# Design review: a minibinder for a CULT domain-containing protein

The site on this CULT domain-containing protein, from unclassified Pseudomonadota, posed a mixed chemical problem. Its strands and loops placed tryptophans and aliphatic side chains among histidines, asparagines and glutamates, so a binder had to cover greasy surface while accommodating polar groups that are costly to strip of water.

Target sequence: MFLGFTETQKQQKTSRLKQKKRKRLFCRFCGSRISDMRYLTSVDGGSPNRVFRNPNGDLYEIITLSDCEGLQDTSPPILEETWFPGYPWVVLHCSSCLTHLGWRWENPGRIPSLFYGLIRERLEEKEN

Starting minibinder, 68 residues: MELFNLPGYPKEAQELLKEVFEVAKKGKNSEKVRKFGNMVKSIAPMVPAKTFKKIKPELKKMLEEIEQ

This is the structural model for those sequences.
């Protein structure tokens, strides 16, 4: 009789998933350090890896993260057409090579009060 | 500079990018001017044209500050 994974096998599977979350994230074009998959975070109960469409019709596969570095704010906060209701977005570029890498969403009255969404195809994912 | 080669962008964004190109020709603060142009290109497809028109005055003020 097959009843699925044992408790020990479930623990091993969970450990492998946690190791997957420890991949480092770099700007694909210049190699600057940006983040780490351990900061992957769910927003409003949604998947931390989602595809959104902007008003121009472009599709973005993004990952949402609680912490990032090596990025610079380049726009004022804009609420129009936000993918996360209640959160204005600010455009983020790589501080080193200026590639548009994603957005930061911020609202001090919400939980989370701040998170990042990075364009996955513009990142390089490397094992630790 | 690739900033002025975005024909699918709203008219107001194309006009602002033309202004960025004119500022870039002066050669002053060229890195800041390039960063600004890249930001405009990143915003324009994310909002409807009416919204871009609304924020354009603030963006033009930022460009003027870079020229100084």

All structures and outcomes here were computed from predicted interfaces, and none was measured. A script chose the swaps, and each variant was compared with the template, meaning the best design up to that point. The first template was the starting design, which could not be placed reliably on the target.

## 1. S42L

Under S42L, the predicted affinity moved downward. The swap replaced a small hydroxyl side chain in the binder's second helix with a larger, hydrophobic one. Neither design had a dependable binding mode, so no contacts could explain the loss.

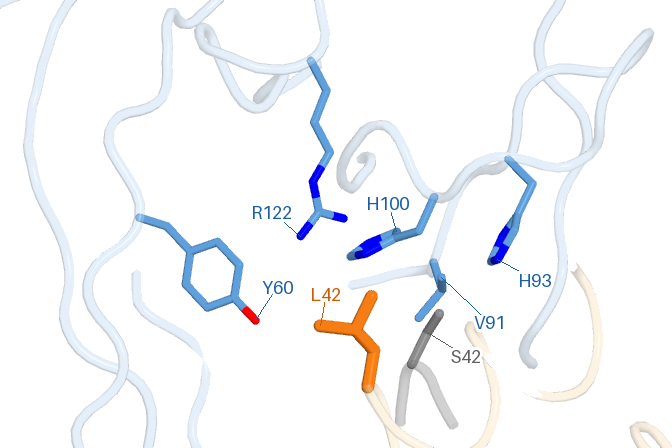
S42L, with the old side chain in gray, the new one in orange, and target Tyr60, Val91, His93, His100 and Arg122 in blue. Only one of the repeated predictions is pictured each time, with dashes for its possible hydrogen bonds; the text counts only contacts that most of the models share.

## 2. M46Q

M46Q against the template gave the template the advantage in predicted binding. Glutamine kept roughly the reach of this helix 2 methionine but ended in a polar amide. Lost hydrophobicity may have mattered, although both placements were too uncertain to tell.

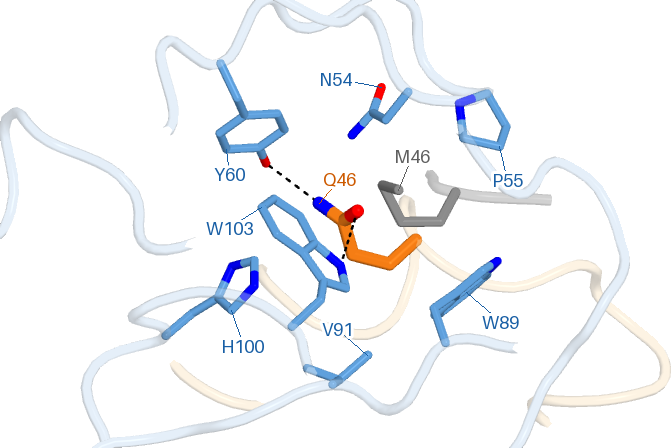
M46Q with target residues including Asn54, Tyr60, Trp89 and Trp103.

## 3. P48S

Predicted binding by the P48S variant far surpassed that of the template. The binder now adopted a well-defined position, with Ser48, in the loop after helix 2, hydrogen-bonded to target Glu81. Removing proline also freed a backbone NH and relaxed the loop's geometry, which may have mattered more than the hydroxyl. This variant became the template.

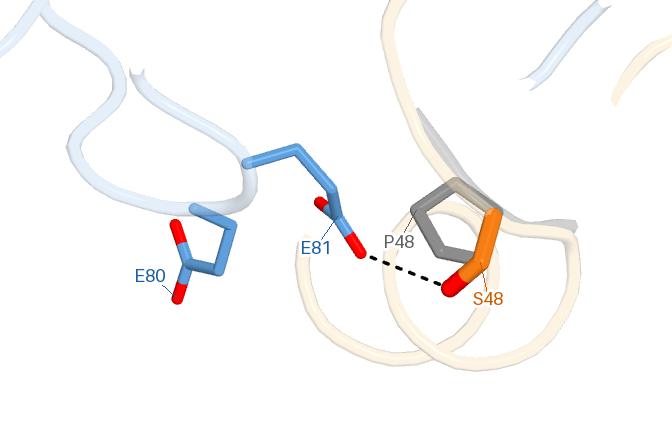
P48S beside target Glu80 and Glu81.

## 4. M39I

With M39I, modelled affinity fell sharply. Binder Met39, in helix 2, had rested against target Thr74 and Ser75, whereas the variant had no settled placement. Isoleucine is shorter and branches next to the backbone, so it probably could not lie along that target loop as methionine did.

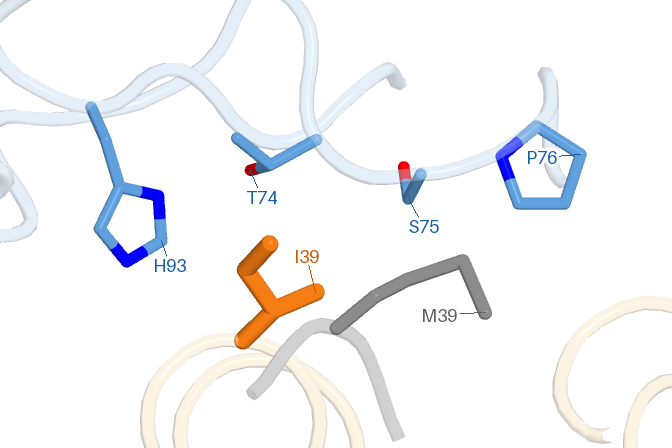
M39I near target Thr74, Ser75, Pro76 and His93.

## 5. P45E

Between P45E and the template, computed binding strongly favored the variant. Binder Pro45 had touched target Asn56 and shared a backbone hydrogen bond with it, while Glu45 made a backbone hydrogen bond to target Asn54 instead.

Elsewhere, binder Arg34 gained contact with target Leu98, and binder Lys35 and Ser42 gained hydrogen bonds to target Gln72 and His100, respectively. Binder Met46 lost its contact with target Asn54. Exchanging proline for helix-friendly glutamate plausibly reseated helix 2, and the swap was carried forward.

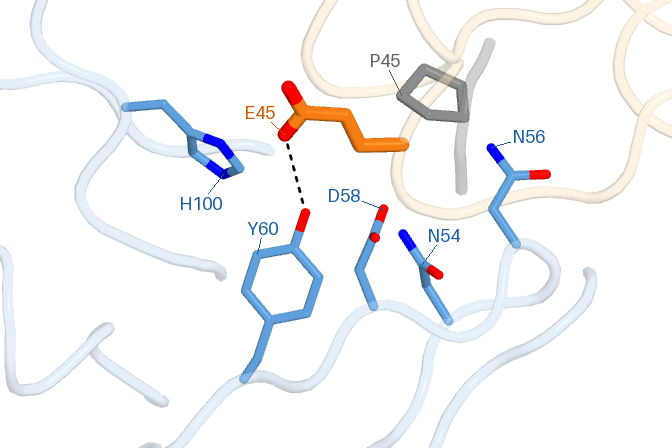
P45E among target Asn54, Asn56, Asp58, Tyr60 and His100.

## 6. E45K

Predicted binding by the E45K variant trailed far behind the template's. The backbone hydrogen bond to target Asn54 survived, but binder Ser42 lost its hydrogen bonds to target His93 and His100. The reversed charge may have suited this patch poorly, with those lost bonds a symptom of a shifted helix.

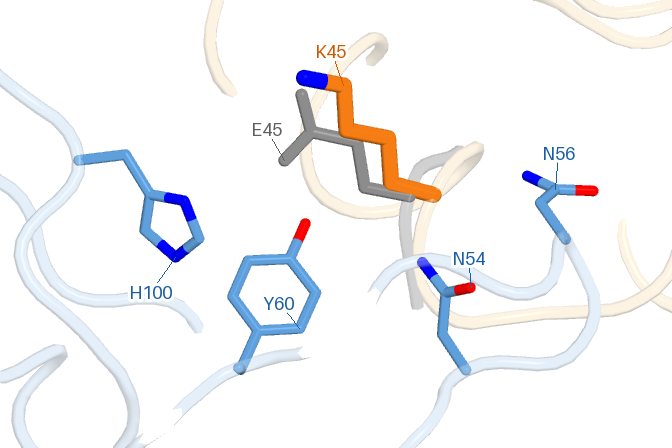
E45K with target Asn54, Asn56, Tyr60 and His100.

## 7. M39K and M46K

Under M39K and M46K together, expected affinity dropped steeply, and the binder lost its defined position. Its Met39 had lain against target Thr74 and Ser75, and its Met46 against target Trp83, Trp89 and Trp103. Burying charged amines there was probably costly, though the effects of the two swaps could not be separated.

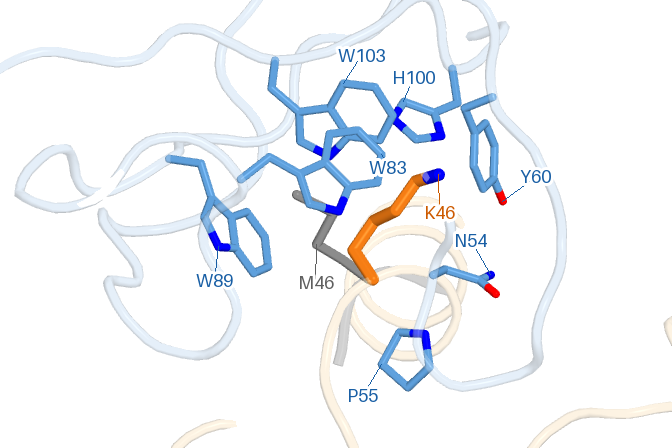
M46K, with the variant laid onto the earlier design's pose, near target residues including Trp83, Trp89 and Trp103.

## 8. V47Y

Setting V47Y against the template gave the template a large advantage in predicted binding. Val47, in the binder's loop, had touched target Trp89, but the variant could not be placed with confidence. The phenol ring was probably too large for the space beside that tryptophan.

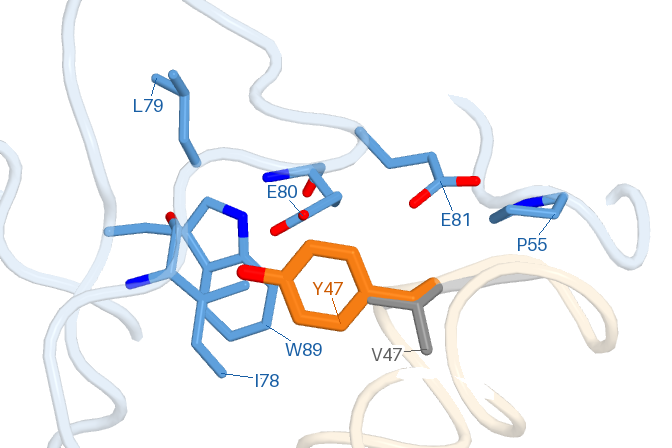
V47Y, with the variant laid onto the earlier design's pose, near target residues including Pro55, Ile78, Glu81 and Trp89.

## 9. M39L

Modelled binding by the M39L variant fell far short of the template's. Leucine kept the contacts with target Thr74 and Ser75 and added target Val91, while binder Arg34 parted from target Leu98. These modest changes did not readily explain so large a loss.

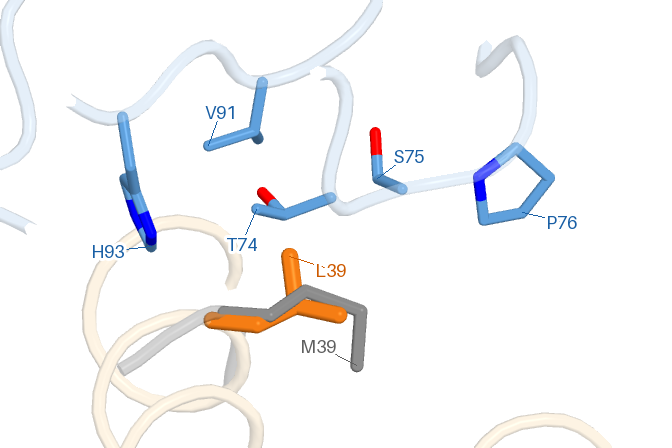
M39L beside target Thr74, Ser75, Pro76, Val91 and His93.

## 10. M46H

With M46H, predicted affinity moved far downward. The methionine's contacts with target Trp83, Trp89 and Trp103 gave way to an uncertain binding mode. A flexible thioether can mould itself to indole rings, which the rigid, more polar imidazole presumably could not do here.

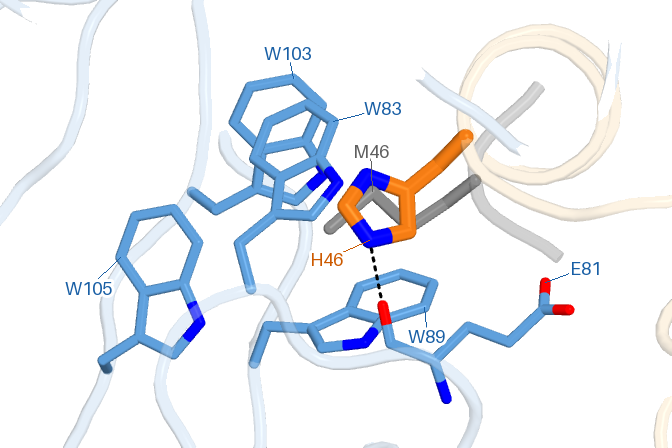
M46H among target Glu81, Trp83, Trp89, Trp103 and Trp105.

## 11. M39Q

For M39Q, the comparison of computed binding went heavily to the template. Where methionine had met target Thr74 and Ser75, glutamine left no reliable interface. Since both side chains are long and flexible, reach alone seemed insufficient without nonpolar character.

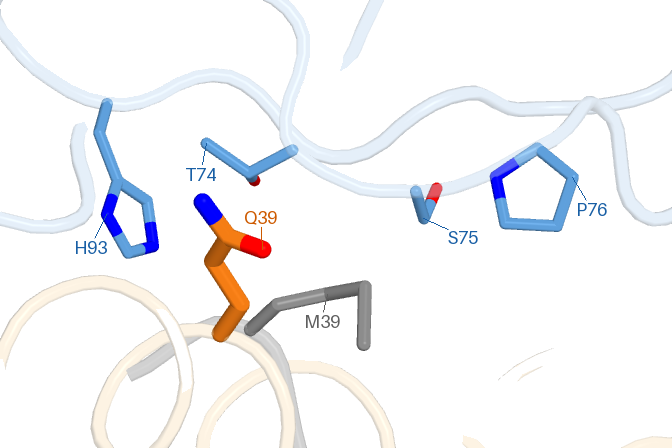
M39Q near target Thr74, Ser75, Pro76 and His93.

## 12. S42Y

Predicted binding by the S42Y variant lagged far behind the template's. Binder Ser42 had sat against target Val91 and His100 and hydrogen-bonded to target His93 and His100. With tyrosine, no convincing placement remained, suggesting that the helix approached the target too closely here to admit a ring.

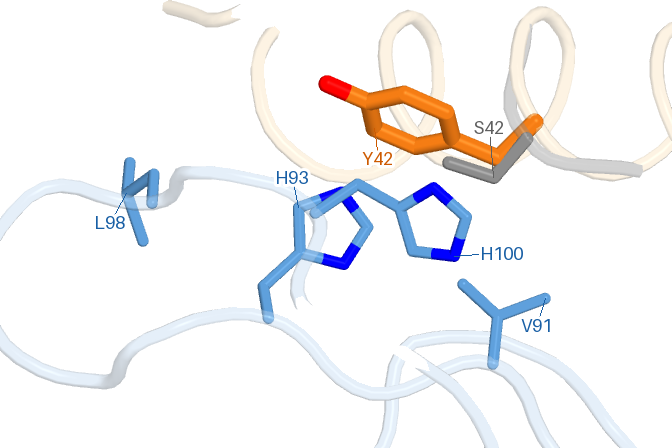
S42Y with target Val91, His93, Leu98 and His100.

## 13. N38A and S42A

Under N38A and S42A together, predicted affinity moved upward. In helix 2, binder Ala38 kept the asparagine's contact with target His93 and added target Leu98. Binder Ala42 still nestled against target Val91 and His100, giving up the serine's hydrogen bonds.

Small, helix-favoring side chains may have fitted this surface with less polar burial, but neither swap could be credited alone. Both entered the template.

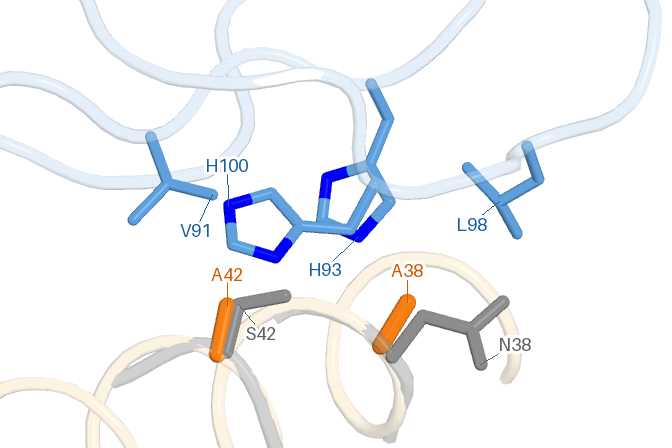
N38A and S42A beside target Val91, His93, Leu98 and His100.

## 14. M46L

M46L against the template left the advantage in modelled binding with the template. Leucine touched target Trp83, Trp89 and Trp103 just as methionine had, so the contacts did not explain the decline. Methionine's flexibility and polarizable sulfur may have suited the rings better.

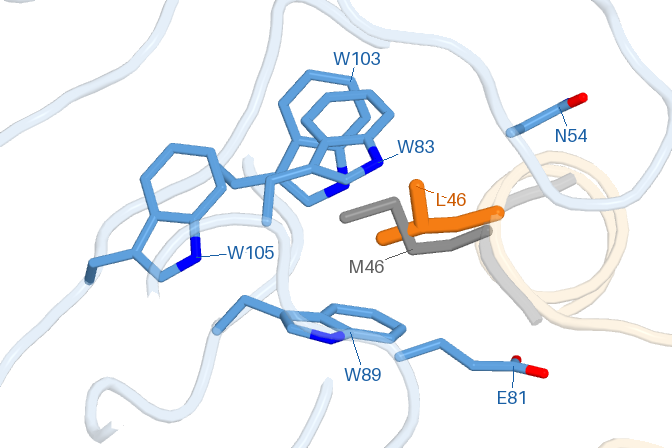
M46L among target Asn54, Glu81, Trp83, Trp89, Trp103 and Trp105.

## 15. S48E

Predicted binding by the S48E variant resembled that of the template. Binder Ser48 had touched target Pro55 and made backbone and side-chain hydrogen bonds with target Glu81. Glutamate touched both residues but lost those bonds and brought like charges together, while binder Lys35 gained contact with target Thr74.

The new packing may have offset the costs, or the bonds may have mattered little once proline was gone. The template kept serine.

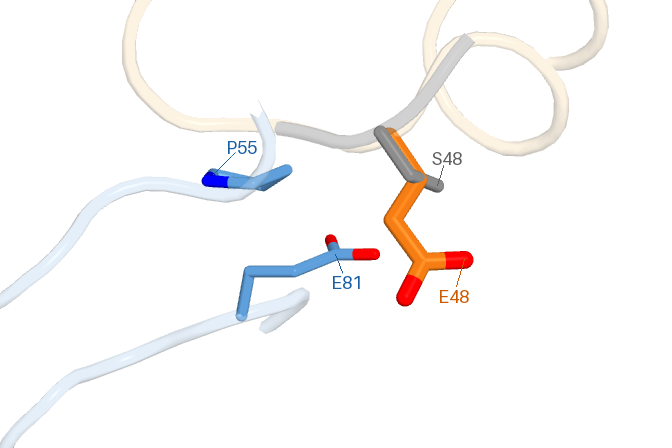
S48E beside target Pro55 and Glu81.

## 16. E45F and M46L

With E45F and M46L combined, computed affinity fell steeply. In the template, binder Glu45 hydrogen-bonded to target Tyr60 in addition to its backbone bond with target Asn54, and binder Met46 lay among the target's tryptophans. The variant had no trustworthy placement. Because M46L alone had been less damaging, phenylalanine probably added to the loss, perhaps through its bulk and lack of a hydrogen-bonding side chain.

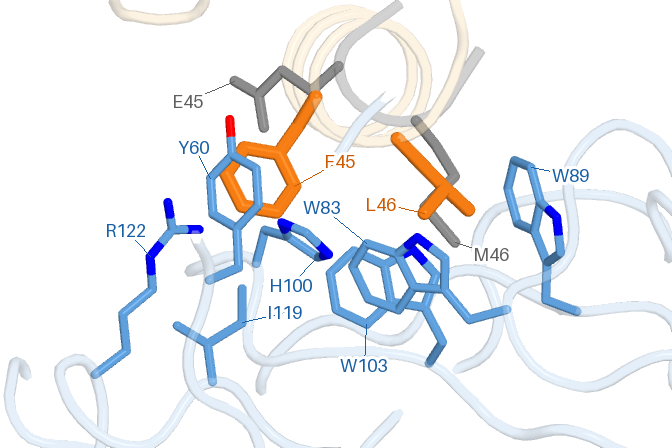
E45F and M46L with target residues including Tyr60, Trp83, Trp89, His100 and Trp103.

## 17. M39I

Predicted binding by the M39I variant, now built on the current template, trailed that of its parent. Isoleucine kept contact with target Ser75 but lost target Thr74, and binder Ala38 gained a backbone hydrogen bond to target His93. Unlike in variant 4, the binder held a defined position, possibly because the surrounding interface could now absorb a poorer local fit.

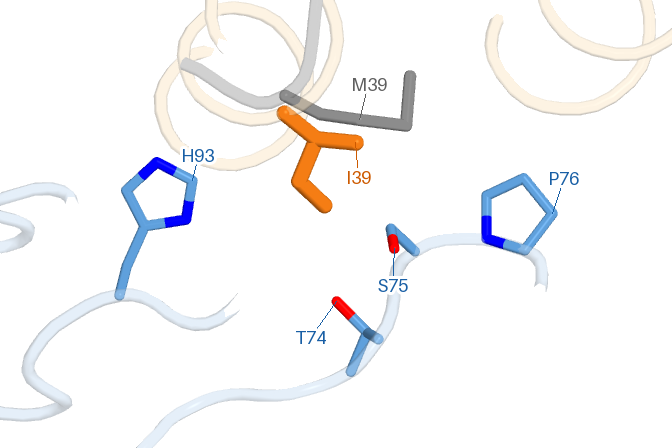
M39I with target Thr74, Ser75, Pro76 and His93.

## What the target wanted from a binder

The best design was variant 13, carrying N38A, S42A, P45E and P48S. Its interface was confidently modelled, and its predicted binding far exceeded that of the start.

Final sequence: MELFNLPGYPKEAQELLKEVFEVAKKGKNSEKVRKFGAMVKAIAEMVSAKTFKKIKPELKKMLEEIEQ

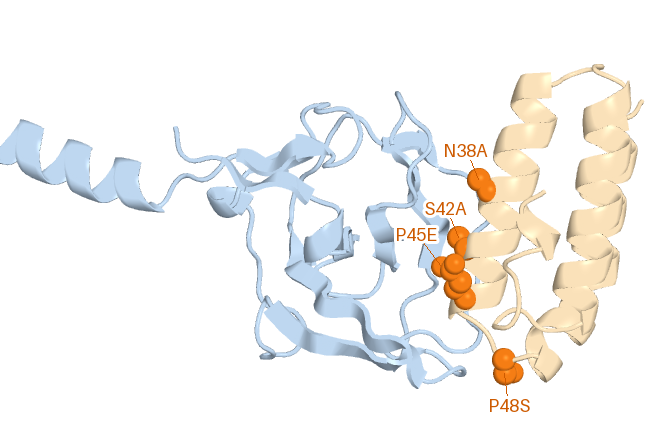
The final complex, with the target in pale blue, the binder in pale orange, and side chains that differ from the start as orange spheres.

The predictions favored an interface built on the binder's second helix, with Met46 against target Trp83, Trp89 and Trp103, and Met39 along target Thr74 and Ser75. Every replacement tried for either methionine fared worse, even leucine. They also favored alanines at binder positions 38 and 42, tested as a pair, and glutamate at 45, within reach of target Tyr60. At binder position 48, serine outperformed proline, and glutamate did about as well as serine.

Around this core, binder Ile43 met target Ile78 and Trp89, and binder Val47 also touched that tryptophan. Polar links joined binder Gly8, Lys35, Thr51 and Lys54 to target Asn56, Gln72, Glu81 and Glu80, respectively, although no swap tested them.

On the binder, the predictions argued against proline at 45 or 48, bulky side chains at 42, tyrosine at 47, polar or branched replacements at 39 and 46, and lysine or, probably, phenylalanine at 45.